Biochemist: How does a small helical protein cover a greasy patch while accommodating the charged side chains around it? That is the problem posed by our target, a putative sensory box-containing diguanylate cyclase from Gammaproteobacteria.

The target sequence is: MNHSKELLQSPLFQSVAGLAFESVMVTDVTDNHKNSVIIYVNQAFTDLTGYSADDVLGKTPGLLQGPETDKAETDRLSDDLKNNRTFHGSTINYRKDGTPFNIEWKVSPVMDGAKVTHYVAVQRAVG

The starting minibinder, 69 residues long, is: SPMVEALIRLFDSYFEEAGRHRGLSPRRRRKIRRARRRFLRVKREAEAGAPAEEIEAKFAEIFEMLKSN

Modelled complex:
Amino acid sequence: MNHSKELLQSPLFQSVAGLAFESVMVTDVTDNHKNSVIIYVNQAFTDLTGYSADDVLGKTPGLLQGPETDKAETDRLSDDLKNNRTFHGSTINYRKDGTPFNIEWKVSPVMDGAKVTHYVAVQRAVG
Amino acid sequence: SPMVEALIRLFDSYFEEAGRHRGLSPRRRRKIRRARRRFLRVKREAEAGAPAEEIEAKFAEIFEMLKSN
């Protein structure tokens, strides 16, 4: 919890994330990564998904999923995160208005020694 | 440091996507190329164990190069 707040309190982190061409989402860390909650999104996330920060802060990234989301990709994500690996994959997510869109995304653990403190997800629309 | 690692991931993504982005002016492309060269140097310093505060200050300089466009 303290590590999550320290990252968000960094004006430099927020400034760099705001420059990104791609959607940036940061979560805290829980025992089951599916329960990790969104603590930061940049404007590109909102432009891509239609969700404001207020819509998503405190919720899980699974809010973007829907009927056509590839379960094999989300299972592979879970395996990579359990093993402190960066995940890179593609799937279908859903905008706030329900419109499906294809994404490519990369999820990276942020490490303090052997301990993961955050996950950083970078996403772009494809196709 | 977690902060330095997070910043590296953001800059890596930024420069990777900038390379794919076709709508950038020639001036902005030159600025991004200069910033990328500096980023790669600073990234190597971080991997070699340079103090996190020094690395963060250099990343702030790189951010300023990119923001001014």
């Amino acid at each position: 919890m303290n590590h999550s707040k320290e990252l968000l309190q960094s004006p430099l982190f927020q400034s760099v994330a705001g420059l990104a061409f791609e959607s940036v989402m940061v979560t805290d860390v829980t025992d089951n990564h599916k329960n990790s909650v969104i603590i930061y999104v940049n404007q590109a996330f909102t432009d891509l998904t239609g969700y404001s920060a207020d819509d998503v802060l405190g919720k899980t990234p699974g809010l973007l999923q829907g009927p056509e989301t590839d379960k094999a990709e989300t299972d592979r994500l879970s395996d990579d995160l359990k093993n402190n690996r960066t995940f890179h994959g593609s799937t279908i997510n859903y905008r706030k208005d329900g419109t499906p869109f294809n994404i490519e995304w990369k999820v990276s653990p942020v490490m303090d020694g052997a301990k993961v403190t955050h996950y950083v997800a970078v996403q772009r629309a494809v196709g | 440091s977690p902060m330095v690692e997070a910043l590296i991931r953001l800059f890596d993504s930024y420069f990777e996507e900038a390379g794919r982005h076709r709508g950038l002016s020639p001036r902005r492309r030159r600025k991004i190329r200069r910033a990328r060269r500096r980023f790669l140097r600073v990234k190597r310093e971080a991997e070699a164990g340079a103090p996190a505060e020094e690395i963060e200050a250099k990343f702030a300089e790189i951010f300023e190069m990119l923001k001014s466009n």

Structural biologist: The binder lays its first helix across helices and strands of the target, with its third helix alongside. All structures and binding effects here are computed, not measured, and may be mistaken.

Biochemist: What happens to binding with the binder replacement Phe11Pro?

Structural biologist: It is predicted to fall sharply. Phe11, in the first helix, rests against target Val16, whereas the variant cannot be placed reliably on the target. Proline lacks a backbone amide hydrogen and probably disrupts the helix.

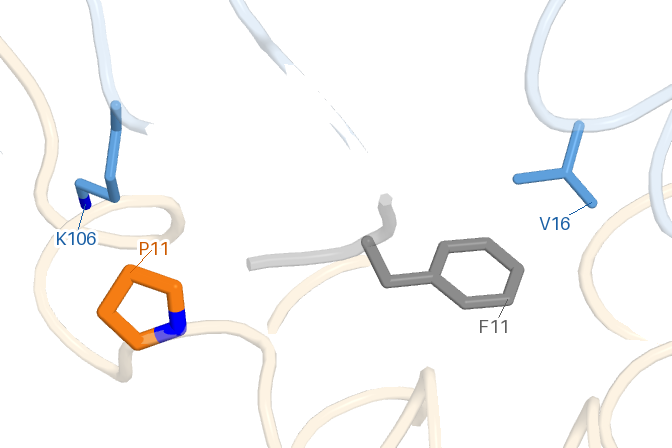
Phe11Pro is overlaid on the earlier design's pose near target Val16 and Lys106, with the old side chain gray, the new one orange and target residues blue. Throughout, dashed lines are the polar contacts of just the one model drawn; the discussion ignores those that don't recur across predictions.

Biochemist: Is the Tyr14Phe variant a weaker or stronger partner?

Structural biologist: Weaker, the prediction suggests. Either ring on the first helix contacts target Leu19 and Phe21, but binder Ala18 loses its contact with that phenylalanine. The hydroxyl seems to matter, though the contacts do not show why.

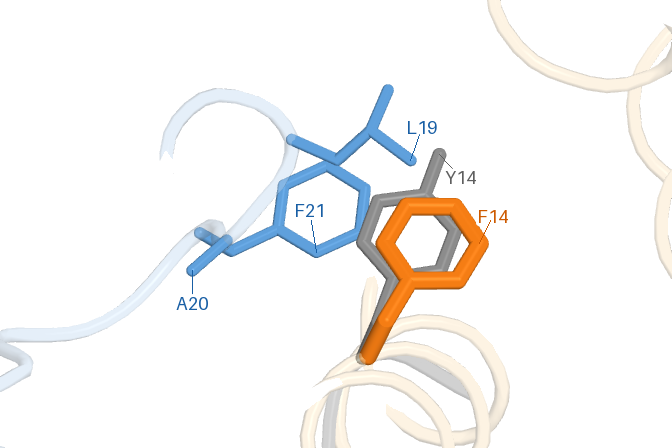
Tyr14Phe is shown with target Leu19, Ala20 and Phe21.

Biochemist: Is Arg9His/Phe59Tyr predicted to bind more strongly?

Structural biologist: No, it appears comparable. In the first helix, histidine keeps arginine's contact with target Ser108 and its hydrogen bond to the backbone of target Pro109. In the third, either ring at 59 only grazes target Leu12. Binder Glu5 picks up target Met111, without evident benefit.

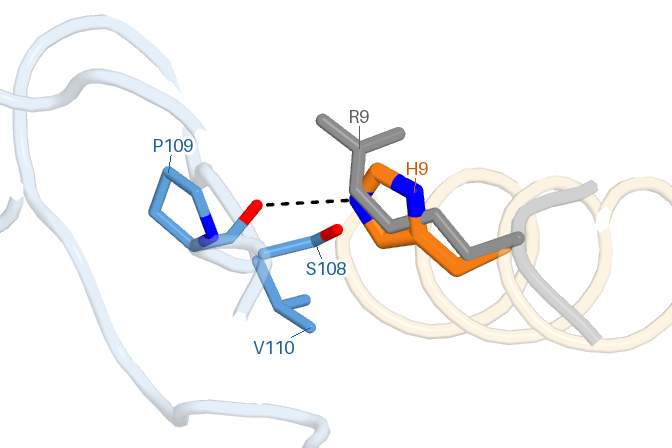
Arg9His is shown with target Ser108, Pro109 and Val110.

Biochemist: Could Glu5Arg/Leu7Phe boost binding?

Structural biologist: No, predicted binding drops steeply, and no dependable arrangement emerges. In the first helix, Glu5 only brushes target Val110 and Met111, while Leu7 sits against target Leu12 and Val16. Crowding by the new ring is plausible, but I cannot separate it from the charge reversal.

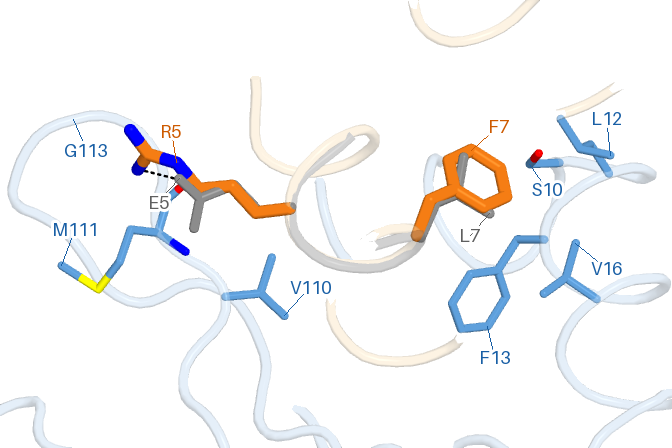
Glu5Arg/Leu7Phe is shown with target residues including Leu12, Val16, Val110 and Met111.

Biochemist: Can Pro2Ser/Glu17Arg out-bind the best design so far?

Structural biologist: No, the prediction is a tie. At the start of the first helix, serine trades proline's contact with target Asp112 for Thr117. Further along, arginine turns a like-charge pairing with target Glu22 into a salt bridge. That looks attractive, yet the pair brings no net gain.

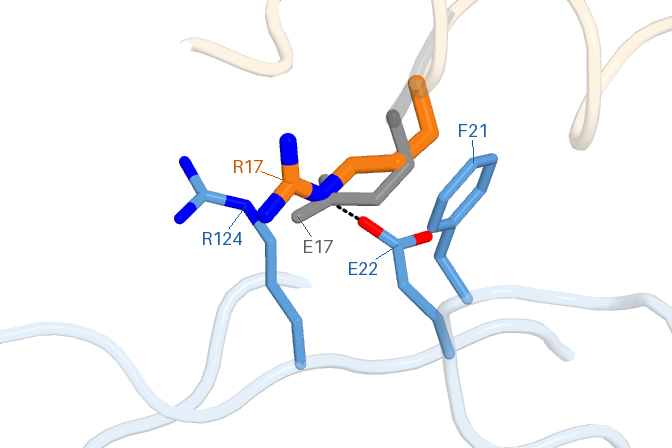
Glu17Arg is shown with target Phe21, Glu22 and Arg124.

Biochemist: Would you label Arg20Lys a gain, a loss or neutral?

Structural biologist: Neutral, as modelled. This first-helix residue stops packing against target Arg124 but keeps a positive charge near it, so any repulsion probably persists. Binder Glu5 gains contact with target Val110. The starting design remains the best so far.

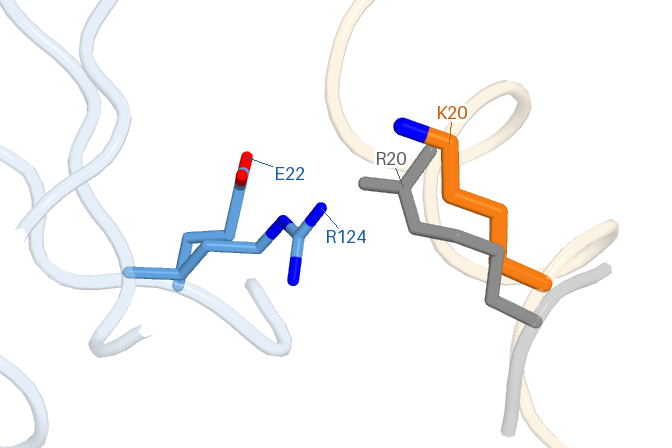
Arg20Lys is shown with target Glu22 and Arg124.

Biochemist: What does Arg9Ile do to binding?

Structural biologist: Predicted binding goes up, and Ile9 is carried forward. It gives up the hydrogen bond to target Pro109, keeps target Ser108 and reaches target Val120, while binder Leu24 loses target Phe21. A branched hydrocarbon plausibly suits this nonpolar stretch of strand better than arginine or histidine does.

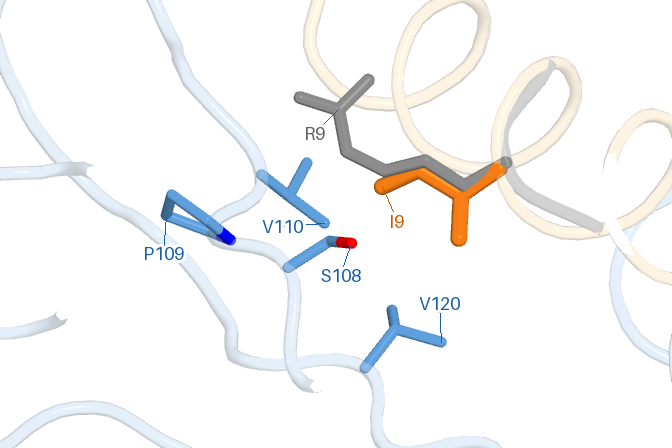
Arg9Ile is shown with target Ser108, Pro109, Val110 and Val120.

Biochemist: Does Pro2Ile/Leu10Arg make a weaker or stronger partner?

Structural biologist: Far weaker by prediction, with no trustworthy placement. Pro2 touches target Asp112, while Leu10, midway along the first helix, nestles among target Phe13, Val16, Ala17 and Val24. Burying a charge there is the likelier problem, though this trial does not isolate it.

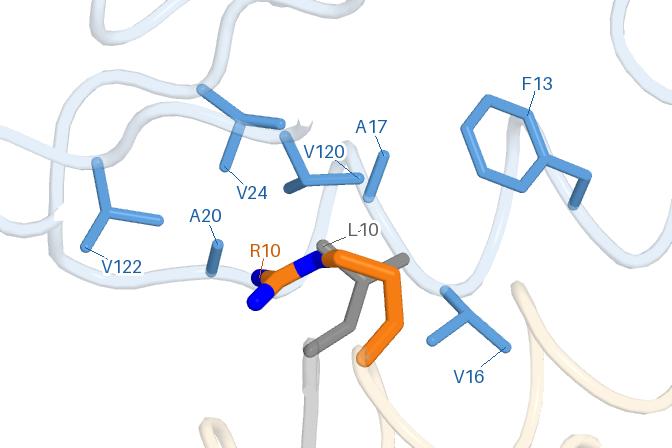
Leu10Arg is shown with target residues including Phe13, Val16, Ala17 and Val24.

Biochemist: Is Pro2Trp/Ala6Trp expected to bind more strongly?

Structural biologist: No, much more weakly. Trp2 leaves target Asp112 for His3, Glu6, Leu7 and His118, and hydrogen-bonds to target Thr117. One turn along, Trp6 keeps alanine's contacts with target Leu7, Phe13 and Val110 and adds Val26, His118 and Val120. Binder Ile9 loses target Ser108. The added contacts do not explain the drop; perhaps two bulky rings keep the helix from seating comfortably.

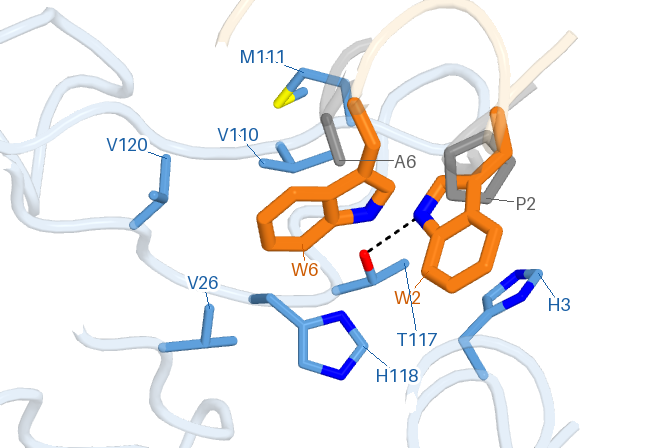
Pro2Trp/Ala6Trp is shown with target residues including His3, Val26, Val110, Thr117 and His118.

Biochemist: Could Tyr14Val strengthen binding?

Structural biologist: No, it is predicted to weaken it. Valine touches target Ala20 instead of Leu19 and Phe21, and binder Ala18 also loses target Phe21. Polar contacts rearrange: binder Ser13 loses its hydrogen bond to target Glu22, binder Arg20 gains a salt bridge there, and binder Glu17 swaps a bridge with target Arg124 for hydrogen bonds to the target backbone. Apparently none of this makes up for tyrosine's reach.

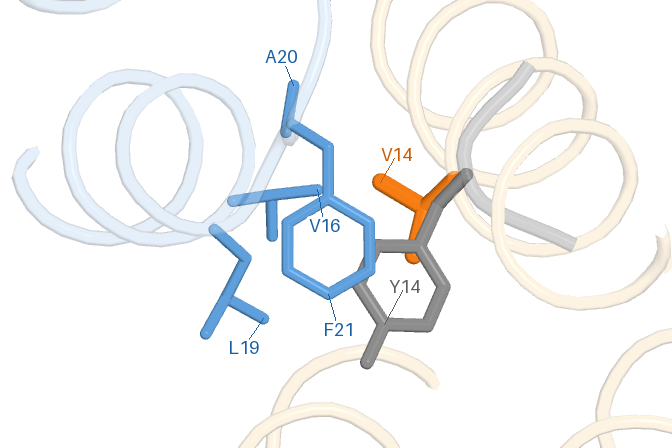
Tyr14Val is shown with target Val16, Leu19, Ala20 and Phe21.

Biochemist: Can Leu24Tyr out-bind the best design so far?

Structural biologist: No, it falls short in the prediction. In that design, this loop leucine has no steady target contact, and tyrosine merely skims target Phe21. The contacts leave the loss unexplained.

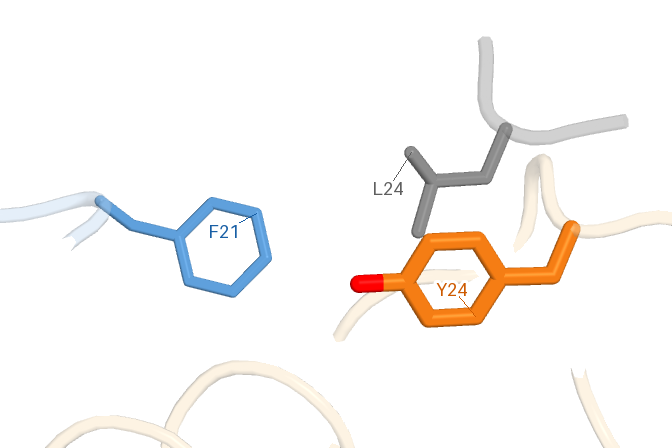
Leu24Tyr is shown with target Phe21.

Biochemist: Is Phe11Ile a gain, a loss or neutral?

Structural biologist: A predicted loss. Isoleucine scarcely reaches target Val16, where phenylalanine packs. Binder Ser13 also loses target Val122, and binder Leu66 loses target Leu19. The ring may help seat both helices.

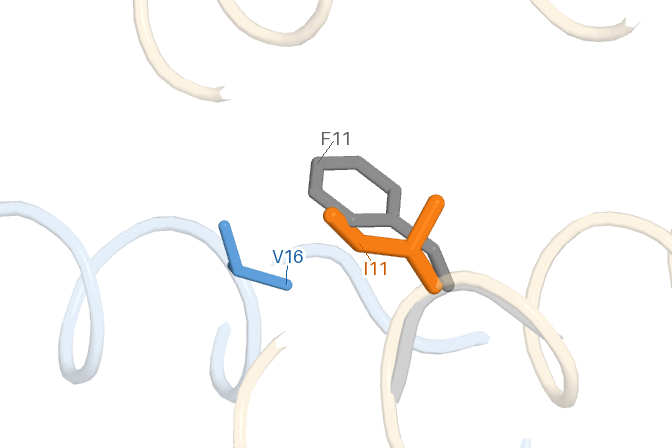
Phe11Ile is shown with target Val16.

Biochemist: What happens to binding with Pro2Val/Phe63Asn?

Structural biologist: It is expected to rise, and both replacements join Ile9. Val2 keeps target Asp112 and adds Thr117. In the third helix, Phe63 lies against target Ser15, Val16 and Leu19; asparagine instead contacts target Leu12 and Val16 and hydrogen-bonds to Ser15. Binder Lys67 now meets target Leu19 and binder Leu24 regains target Phe21, although binder Glu17 loses its bridge to target Arg124. The added packing, the hydrogen bond or both could be responsible.

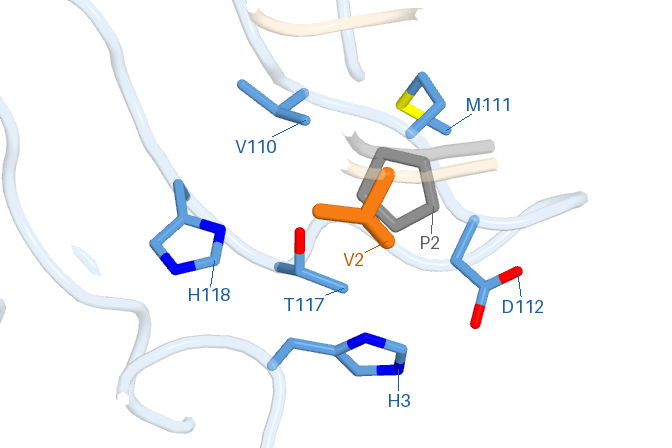
Pro2Val is shown with target residues including His3, Asp112 and Thr117.

Biochemist: Is Leu10Phe/His21Tyr a weaker or stronger partner?

Structural biologist: Weaker, as computed. Phe10 keeps leucine's neighbours and adds target Val26 and Val120, while either loop residue at binder position 21 touches target Phe21. However, binder Ala6 loses target Phe13, and binder Lys67 loses target Leu19. The larger residue at 10 may shift the helix, but either replacement could contribute.

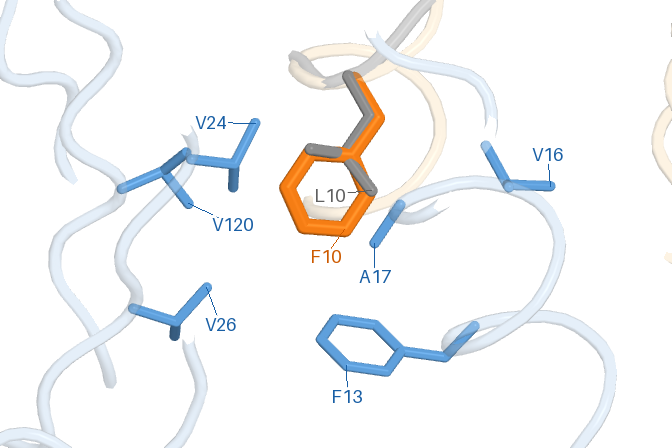
Leu10Phe is shown with target Phe13, Val16, Ala17, Val24, Val26 and Val120.

Biochemist: Is Leu10Asn predicted to bind more strongly?

Structural biologist: No, far more weakly. Asparagine keeps target Val16 and Ala17 but loses Phe13 and Val24, and binder Leu24 and Lys67 lose their contacts too. Although close to leucine in size, it probably pays to shed water from its amide in this nonpolar pocket.

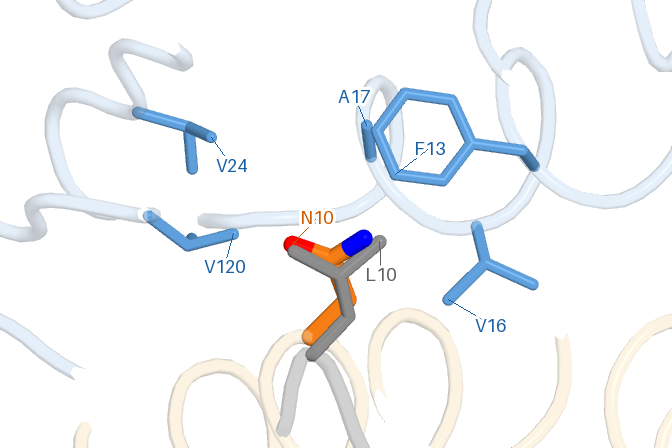
Leu10Asn is shown with target Phe13, Val16, Ala17, Val24 and Val120.

Biochemist: Could Val2Leu/Leu10Asn boost binding?

Structural biologist: No, a large reduction is predicted. Val2 contacts target Asp112 and Thr117, and Leu10 fills its pocket, but the variant has no convincing bound position to compare. Asn10 alone is very costly, so Leu2 need not be at fault.

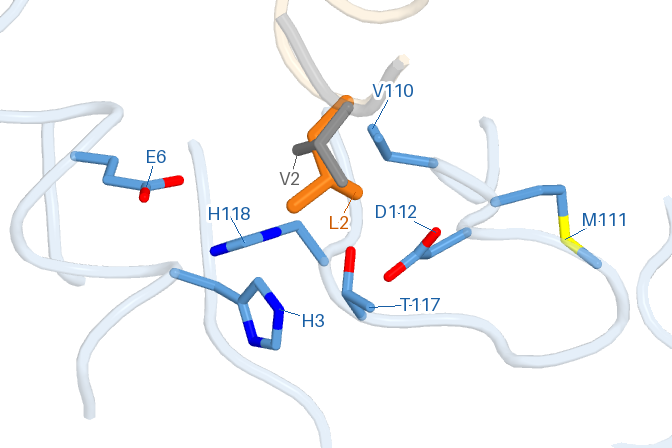
Val2Leu is shown with target residues including His3, Asp112 and Thr117.

Biochemist: Can Phe59Tyr by itself out-bind the best design so far?

Structural biologist: No, they tie in the prediction. Both rings make only glancing contact with target Leu12, so the hydroxyl seems to have little to offer. Binder Lys67 loses target Leu19 without apparent cost, and Phe59 stays.

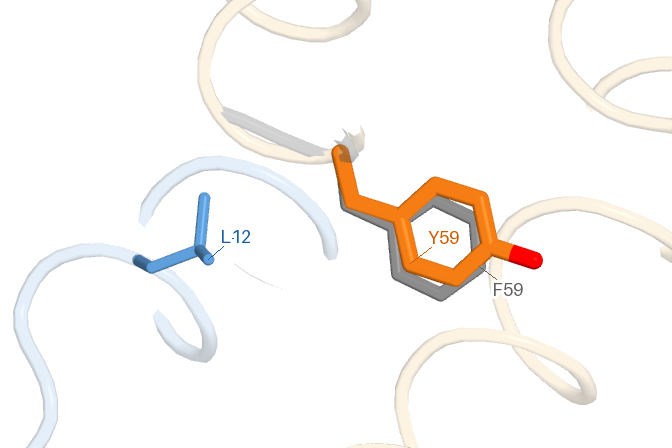
Phe59Tyr is shown with target Leu12.

Biochemist: How would you label Glu17Ala: gain, loss or neutral?

Structural biologist: A predicted gain, and it is kept. Alanine still contacts target Phe21 and Glu22, but no longer holds a negative charge beside the latter. Relief of repulsion may help, though arginine also removes it and only ties when paired with Pro2Ser in an earlier design. Alanine's small size and preference for helices may therefore matter too.

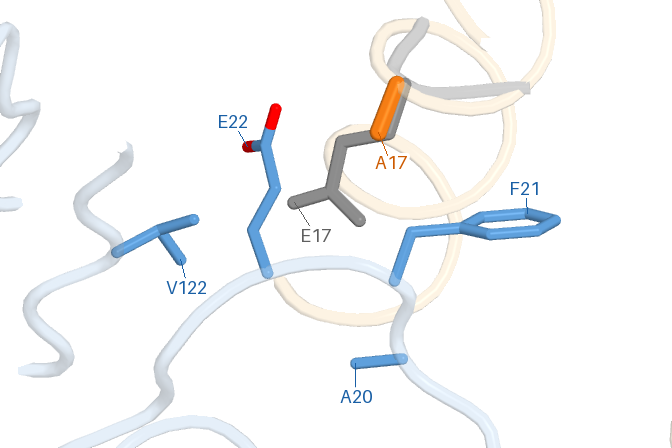
Glu17Ala is shown with target Ala20, Phe21, Glu22 and Val122.

Biochemist: Which design is best overall?

Structural biologist: The one carrying Pro2Val/Arg9Ile/Glu17Ala/Phe63Asn. It is predicted to bind far better than the start, with a confidently modelled interface.

Its sequence is: SVMVEALIILFDSYFEAAGRHRGLSPRRRRKIRRARRRFLRVKREAEAGAPAEEIEAKFAEINEMLKSN

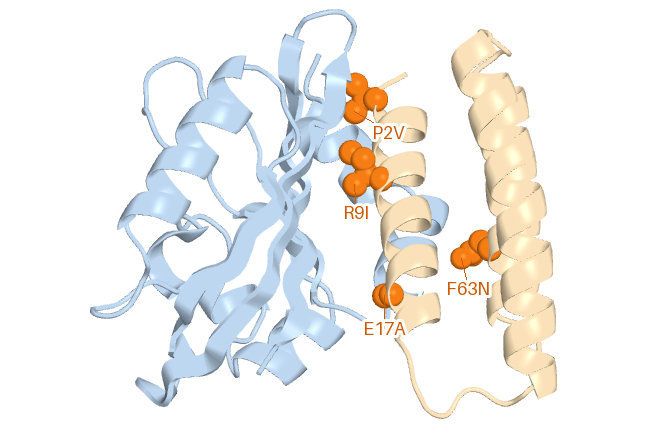
The whole final complex is shown with the target pale blue, the binder pale orange and side chains that differ from the start as orange spheres.

Biochemist: So what does this target want from a binder?

Structural biologist: The predictions favor a closely fitted nonpolar face on the first helix. That means leucine at 10 in the pocket of target Phe13, Val16, Ala17 and Val24, phenylalanine at 11 on target Val16, tyrosine at 14 over target Leu19 and Phe21, and isoleucine at 9 reaching target Val120. Beside target Glu22, they prefer small, neutral alanine at 17. Valine at 2 and a hydrogen-bonding asparagine at 63 are favored as a pair, while binder positions 20 and 59 tolerate conservative changes.

They argue against proline at 11, polar or charged residues at 10, and smaller branched residues at 11 or 14. Extra bulk at binder Ala6 and Leu7 also looks risky, though that evidence comes only from paired replacements. On this surface, fit appears to count for more than simply touching more of the target.